Designing a nanobody against an IPT/TIG domain-containing protein

How does a binder grip a surface where charged side chains, hydrophobic patches and exposed backbone lie side by side? Each calls for a different partner, and burying a polar group without one has a cost. That was the problem posed by this site on an IPT/TIG domain-containing protein from Myxococcota.

The target sequence, possibly a single domain of the protein, was: MLSVRAARPLLLAFLCAAPSLTACGDDDPKLKVTNLSPDKGDSDGGTYVVIKGNRFIKDGPRNAKIYFGSRQGSIVRFQSDSELIVQAPGGKPDEVVDVLVIFDPGGQLTIKKAFKFVDKDDAGMSVDDLNTSGKTKK

The starting nanobody was: EVQLVESGGGLVQTGGSLRLSCTASGSISSFYFMGWYRQVPGTQYELVAGINDDGSTDYEDSVKGRFTISRDNAKNTLYLQMNSLKPEDTGMYYCAGIYALTNGPSWGQGTQVTVSS

Predicted structure:
Amino acid sequence: MLSVRAARPLLLAFLCAAPSLTACGDDDPKLKVTNLSPDKGDSDGGTYVVIKGNRFIKDGPRNAKIYFGSRQGSIVRFQSDSELIVQAPGGKPDEVVDVLVIFDPGGQLTIKKAFKFVDKDDAGMSVDDLNTSGKTKK
Amino acid sequence: EVQLVESGGGLVQTGGSLRLSCTASGSISSFYFMGWYRQVPGTQYELVAGINDDGSTDYEDSVKGRFTISRDNAKNTLYLQMNSLKPEDTGMYYCAGIYALTNGPSWGQGTQVTVSS
């Protein structure tokens, strides 16, 4: 009954909140995708990927389709208003692709060059690591 | 395709209660998410209350403590108990869900809730 001790973060709630539609007061949230994790997966396919964004559910439930480059992945579930779980398809090793999500209703949203297909033993490396290694010619 | 039909809307005074029902033509256990959405004319839909297949629930902040969502799989029915109603709760209420097998939304036709001051 002592909500006062419940660490009412008057300070924090005030700063970021009072209804901050973002951390500190952007406009009303709209359907968007922002990033995904992980950013690479097995070229044989099957990697589960979390697409991050906003308004996936709260404006109404939607259909979605997802493409990793030219190859269609699978929608696993709308996990929350900000997370969509998908399964990546297979792809060509070392290919970096755009990720396109098509919502109905909602339209198309793209994360450019967001996902790399890798061989299984390369799955632990980030896209940046591979790019900076600089292959001298062979 | 599973059809959803809402009932239980109506006119009620401030402070009153209503219970909305949403009956499915098929098994609601096949929805991994169901919810109640409302729309005031000229606005977007907003999720009022949702319930996942694991029973976990989510509520819009303005209705927490006043509204309760529940589902009865044996009766193929989703409920929204609405207590302490306010005029800003006025709107068209829709039952909707995401059906695992079709990967798409199903919507009811809506039921009007009007809360007079």

Every structure and outcome here was computed, and none was measured in an experiment. Residues were numbered sequentially along each chain, without an antibody numbering scheme.

In the starting model, the binder's framework residues Tyr37, Leu47 and Trp107 lay along the target loop from Ile57 to Pro61. The binder's CDR3 loop covered target Pro61, while CDR1 and CDR2 reached target Arg77 on a strand. Each step began from the best design so far.

Step 1. Three binder edits came together: Tyr32 to Asn in CDR1, Asp58 to Asn in CDR2 and Pro105 to Ser in CDR3. Tyr32 had rested against target Arg77, Asp58 had grazed target Lys58, and Pro105 had covered target Pro61, Arg62 and Asn63. The result was a large predicted loss. No reliable pose emerged, and no single edit could be blamed.

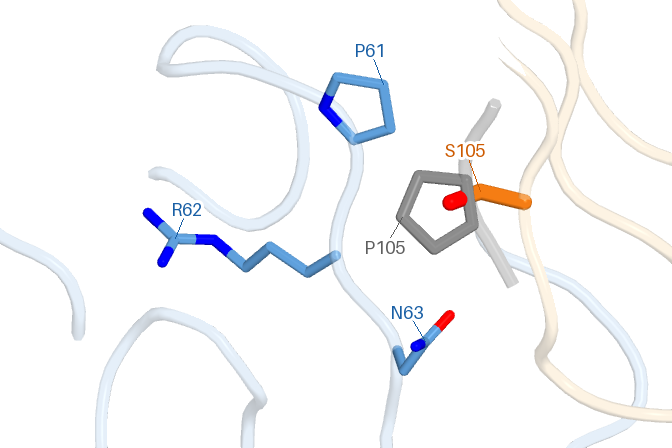
The binder's Pro105 to Ser edit, with the old side chain gray, the new one orange and target Pro61, Arg62 and Asn63 blue. Here and below, any dashes link polar atoms that lie close in one sampled model; the description keeps to bonds found in a majority of the models.

Step 2. The binder edits were Tyr32 to Glu, Ile98 to Phe and Pro105 to Asp. Ile98, in CDR3, had touched target Pro61 and Phe78, while Tyr32 had met target Arg77 and Pro105 the stretch from Pro61 to Asn63. Computed binding went down sharply, leaving no trustworthy pose. Added charge or bulk may have fitted poorly, but their effects could not be separated.

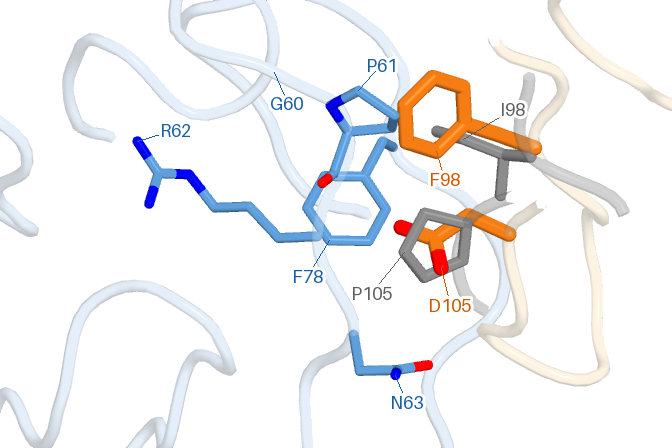
Binder edits Ile98 to Phe and Pro105 to Asp, with target Gly60 through Asn63 and Phe78.

Step 3. Next came Ser30 to Arg, Tyr32 to Ser and Ile98 to Pro in the binder. Ser30, in CDR1, had lacked a steady partner, whereas Tyr32 had contacted target Arg77, and Ile98 target Pro61 and Phe78. This variant came out far behind in the prediction. Its placement was uncertain, so the lost ring and a proline-distorted CDR3 were only possible causes.

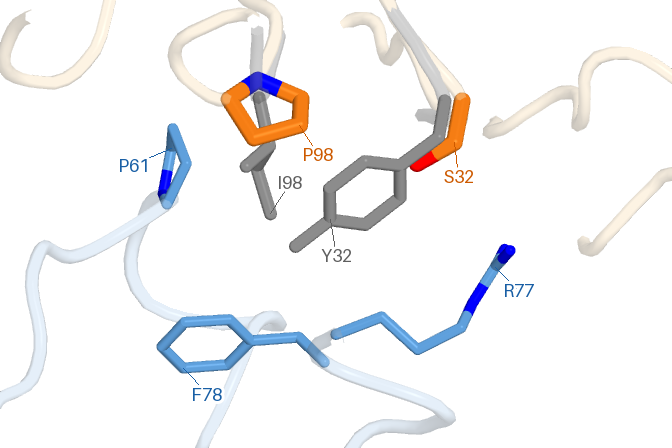
Binder edits Ile98 to Pro and Tyr32 to Ser, with target Pro61, Arg77 and Phe78.

Step 4. A single binder edit, Pro105 to Gly, replaced the ring lying against target Pro61, Arg62 and Asn63. It was predicted to be severely damaging and gave no dependable pose. Glycine, being flexible and without a side chain, probably gave up packing and loosened CDR3.

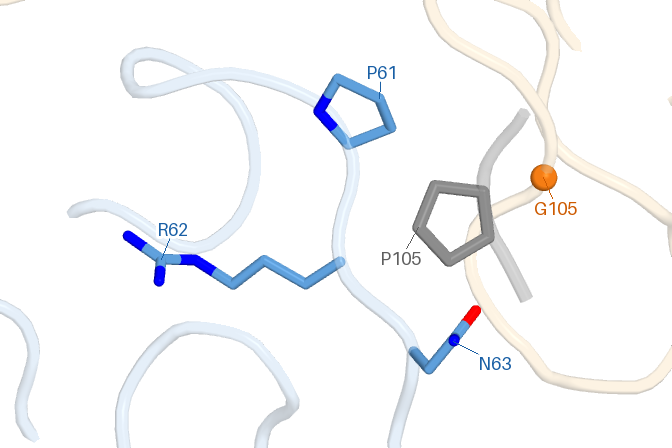
Binder Pro105 to Gly, beside target Pro61, Arg62 and Asn63.

Step 5. In the binder's CDR2, Asp53 to Glu lengthened a side chain that had formed a salt bridge with target Arg77. Computed binding went down, and the binder could not be placed with confidence. Since the charge was retained, the reach of the acid apparently mattered too.

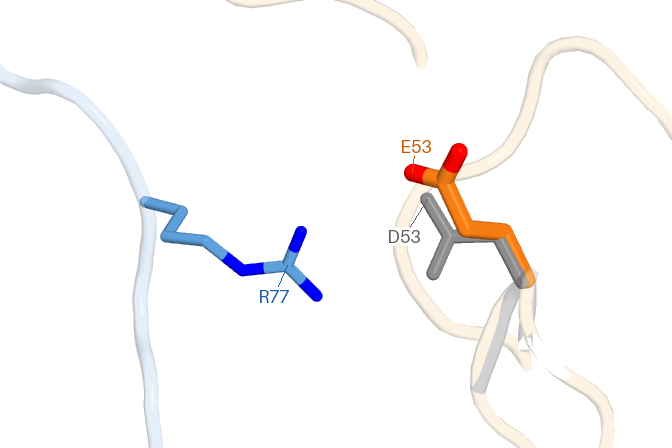
Binder Asp53 to Glu, beside target Arg77.

Step 6. The edit Ala96 to Gly changed a binder CDR3 residue that had touched target Pro61. A predicted loss followed. There was no convincing pose to inspect, but even alanine's small methyl group may have supplied useful packing against the proline ring.

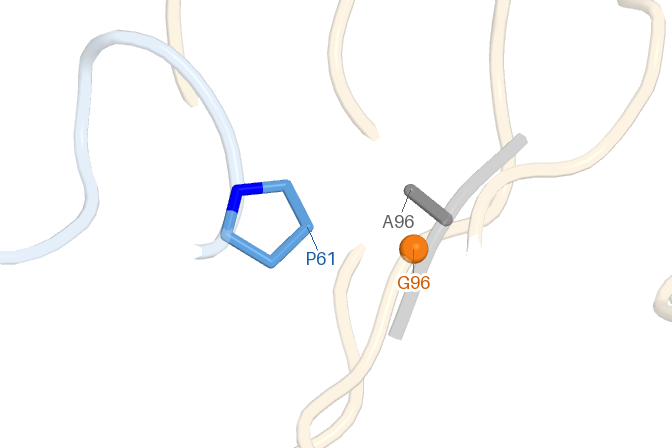
Binder Ala96 to Gly, beside target Pro61.

Step 7. The binder edit Tyr32 to Lys, made alone, replaced the ring resting on target Arg77. The prediction put it far behind, with no settled pose. Losing the aromatic surface, bringing a positive charge near arginine, or both could have been responsible.

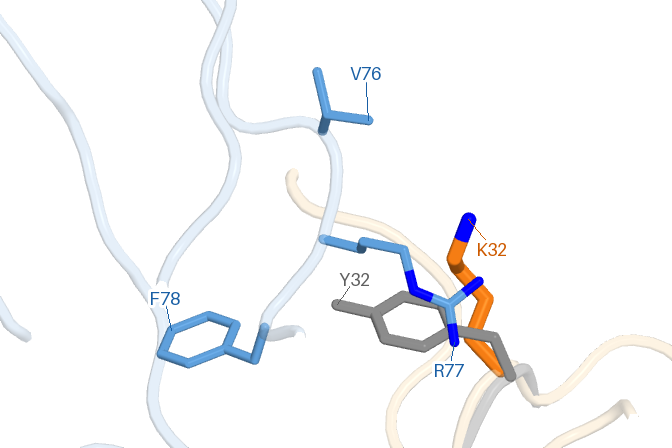
Binder Tyr32 to Lys, with target Val76, Arg77 and Phe78.

Step 8. This step combined the binder edits Tyr32 to Phe, Phe33 to Val and Ile98 to Val. On the target, Tyr32 had touched Arg77, its CDR1 neighbour Phe33 had touched Ile57, and Ile98 had touched Pro61 and Phe78. Computed binding fell steeply, and the pose was unreliable. Keeping these positions hydrophobic was not enough, perhaps because size or the tyrosine hydroxyl mattered. The starting nanobody remained the best design so far.

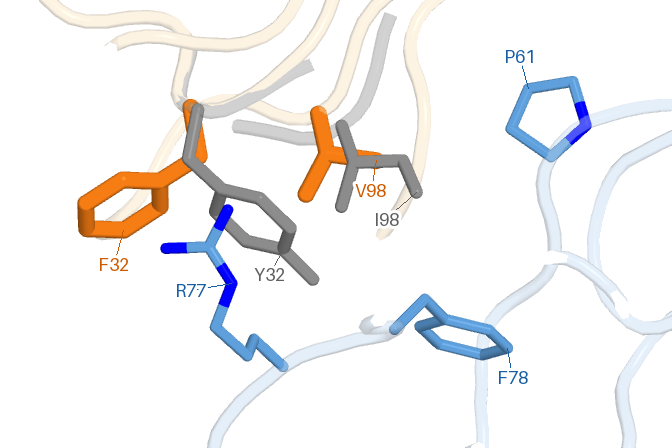
Binder edits Ile98 to Val and Tyr32 to Phe, with target Pro61, Arg77 and Phe78.

Step 9. The binder edit Pro105 to Ala put a methyl group where the ring had met target Pro61, Arg62 and Asn63. It brought a large predicted gain and was carried forward. In a shifted pose, Ala105 lay against target Pro61 and Arg62, and its backbone hydrogen-bonded to target Asn63. Binder Asn103 gained a hydrogen bond to the backbone of target Val76 and contact with target Phe78. Alanine may have helped by offering both the backbone NH missing from proline and the side chain missing from glycine.

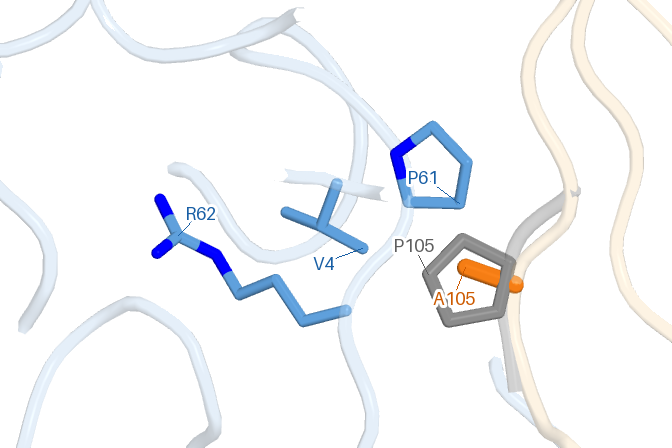
Binder Pro105 to Ala, with target Val4, Pro61 and Arg62.

Step 10. Next door in the binder's CDR3, Gly104 to Pro changed a residue that had only brushed target Asn63. The edit was predicted to be highly damaging, and no reliable pose was found. So faint a contact hardly explained the loss; the loop may have needed a backbone shape unavailable to proline.

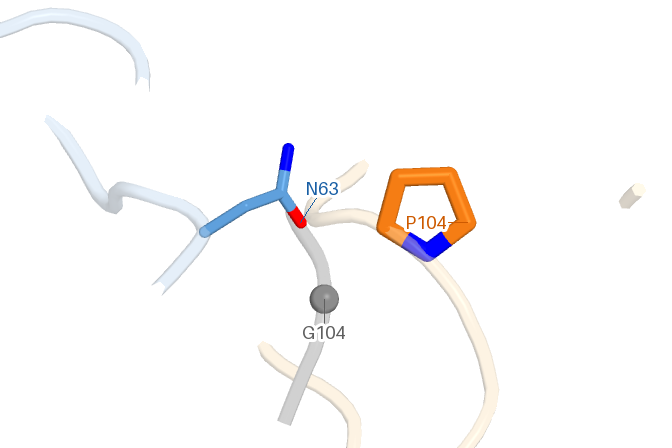
Binder Gly104 to Pro, beside target Asn63.

Step 11. The binder received Asp54 to Ile in CDR2, with Ile98 to Asn and Ala100 to Lys in CDR3. Only Ile98 had made steady contacts, with target Pro61 and Phe78. Computed binding went up, and this became the best design so far. The pose shifted, with Ile54 against target Arg77, while Asn98 touched target Pro61 and Arg62 and hydrogen-bonded to the latter's backbone. Lys100 found no lasting partner. Binder Tyr32 moved onto target Ile75 and Val76, giving up Arg77 and a hydrogen bond to the Phe78 backbone. Binder Leu47 gained contact with target Ile57, and binder Tyr37 lost touch with target Lys58. The new packing and backbone bond plausibly helped, though no edit could be credited alone.

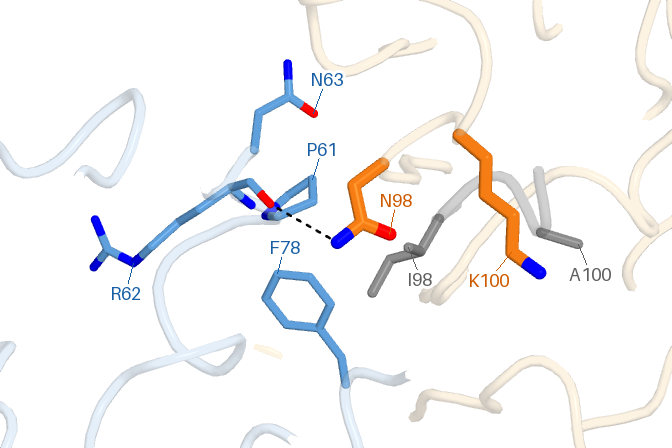
Binder edits Ile98 to Asn and Ala100 to Lys, with target Pro61, Arg62, Asn63 and Phe78.

Step 12. Here the binder edits were Phe33 to Leu, Asn98 to Ile and Asn103 to Gly. Phe33 had leaned on target Ile57, Asn98 had engaged target Pro61 and Arg62, and Asn103 by then only skimmed target Asn63. The combination came out far behind in the prediction, without a credible pose. Isoleucine could not make asparagine's side-chain hydrogen bonds, but the other edits might equally have caused the loss.

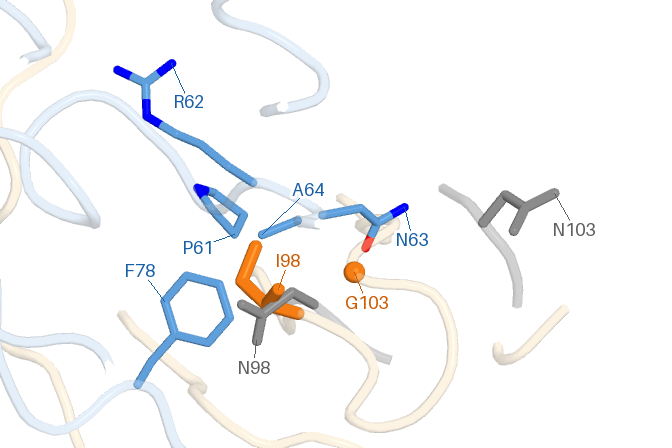
Binder edits Asn98 to Ile and Asn103 to Gly, with target Pro61 through Ala64 and Phe78.

Step 13. The binder edit Ala105 to Pro brought back the original residue, where alanine was now touching only target Pro61. It was predicted to be advantageous and was kept. The proline met both Pro61 and the target's own Pro105, and binder Tyr32 gained a hydrogen bond to the backbone of target Ile75. Why had the preference reversed? Alanine's backbone bond to target Asn63 had already gone, so in this pose the ring probably added packing at little cost.

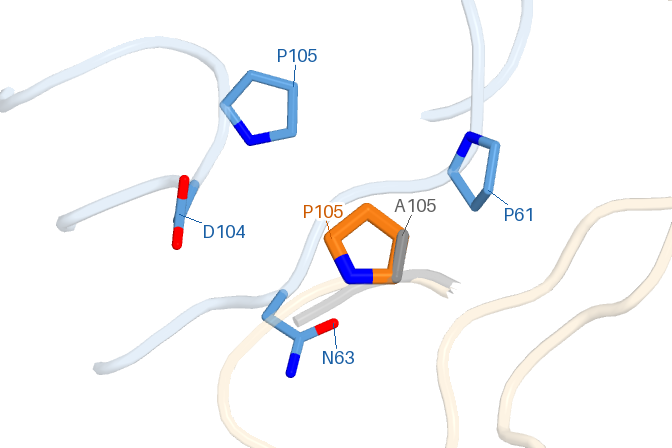
Binder Ala105 to Pro, with the target's Pro61, Asn63, Asp104 and Pro105.

Step 14. The binder edit Asn98 to Gln extended the amide that had touched target Pro61 and bonded to the backbone of target Arg62. It was predicted to be tolerated, with essentially no change, and Asn98 was retained. Glutamine lay against target Arg62 and Asn63 and bonded to the Asn63 backbone instead, apparently an even trade.

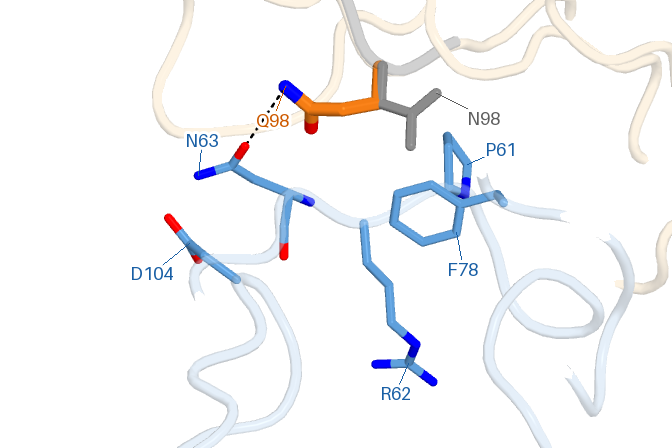
Binder Asn98 to Gln, with target Pro61, Arg62, Asn63, Phe78 and Asp104.

Step 15. The binder edit Asp53 to Tyr put an aromatic ring in place of the acid paired with target Arg77. The predicted loss was large, and the edit was dropped. Tyrosine still touched Arg77, but without a salt bridge. Binder Tyr32 lost its bond to the target Ile75 backbone and its contact with Val76, and binder Asn52 lost its bond to the target Phe78 backbone. Together with the glutamate result, this suggested that a short acid held the region in register.

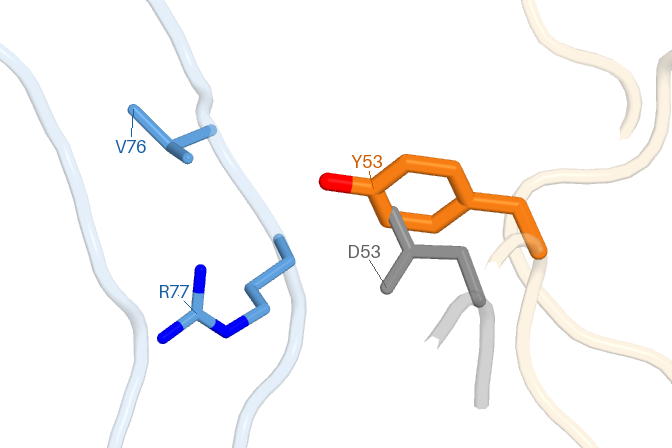
Binder Asp53 to Tyr, with target Val76 and Arg77.

The best design overall came from step 13: EVQLVESGGGLVQTGGSLRLSCTASGSISSFYFMGWYRQVPGTQYELVAGINDIGSTDYEDSVKGRFTISRDNAKNTLYLQMNSLKPEDTGMYYCAGNYKLTNGPSWGQGTQVTVSS

It came out far ahead of the start in the prediction, with a confidently modelled interface. It carried Asp54 to Ile, Ile98 to Asn and Ala100 to Lys, binder position 105 having returned to proline.

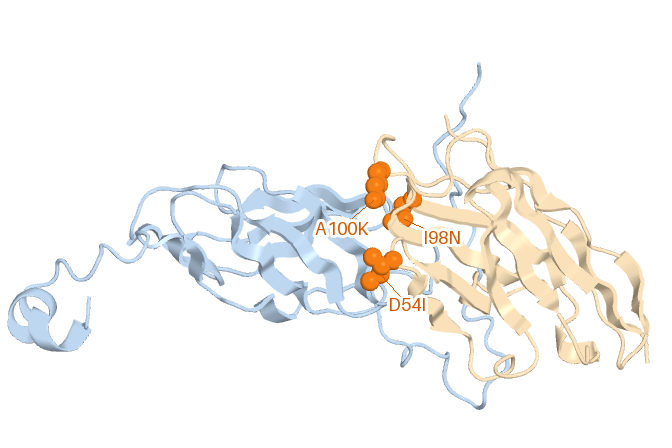
The whole final complex, with the target pale blue, the binder pale orange and side chains differing from the start as orange spheres.

So what did this target want from a binder? The predictions favored enclosing target Pro61 with binder Tyr37, Ala96, Trp107 and either alanine or proline at 105, depending on the surrounding design. Binder Phe33 covered target Ile57, while Tyr37 and Leu47 bonded to that loop's backbone, though the framework was never varied. At target Arg77, the favored design paired a short acid at binder position 53 with a hydrophobic neighbour at 54. It reached the target's backbone through Tyr32, Asn52 and an amide at 98, where asparagine and glutamine fared alike. On the binder, the predictions argued against glycine at 96 or 105, proline at 104, lysine at 32, and a longer acid or an aromatic ring at 53.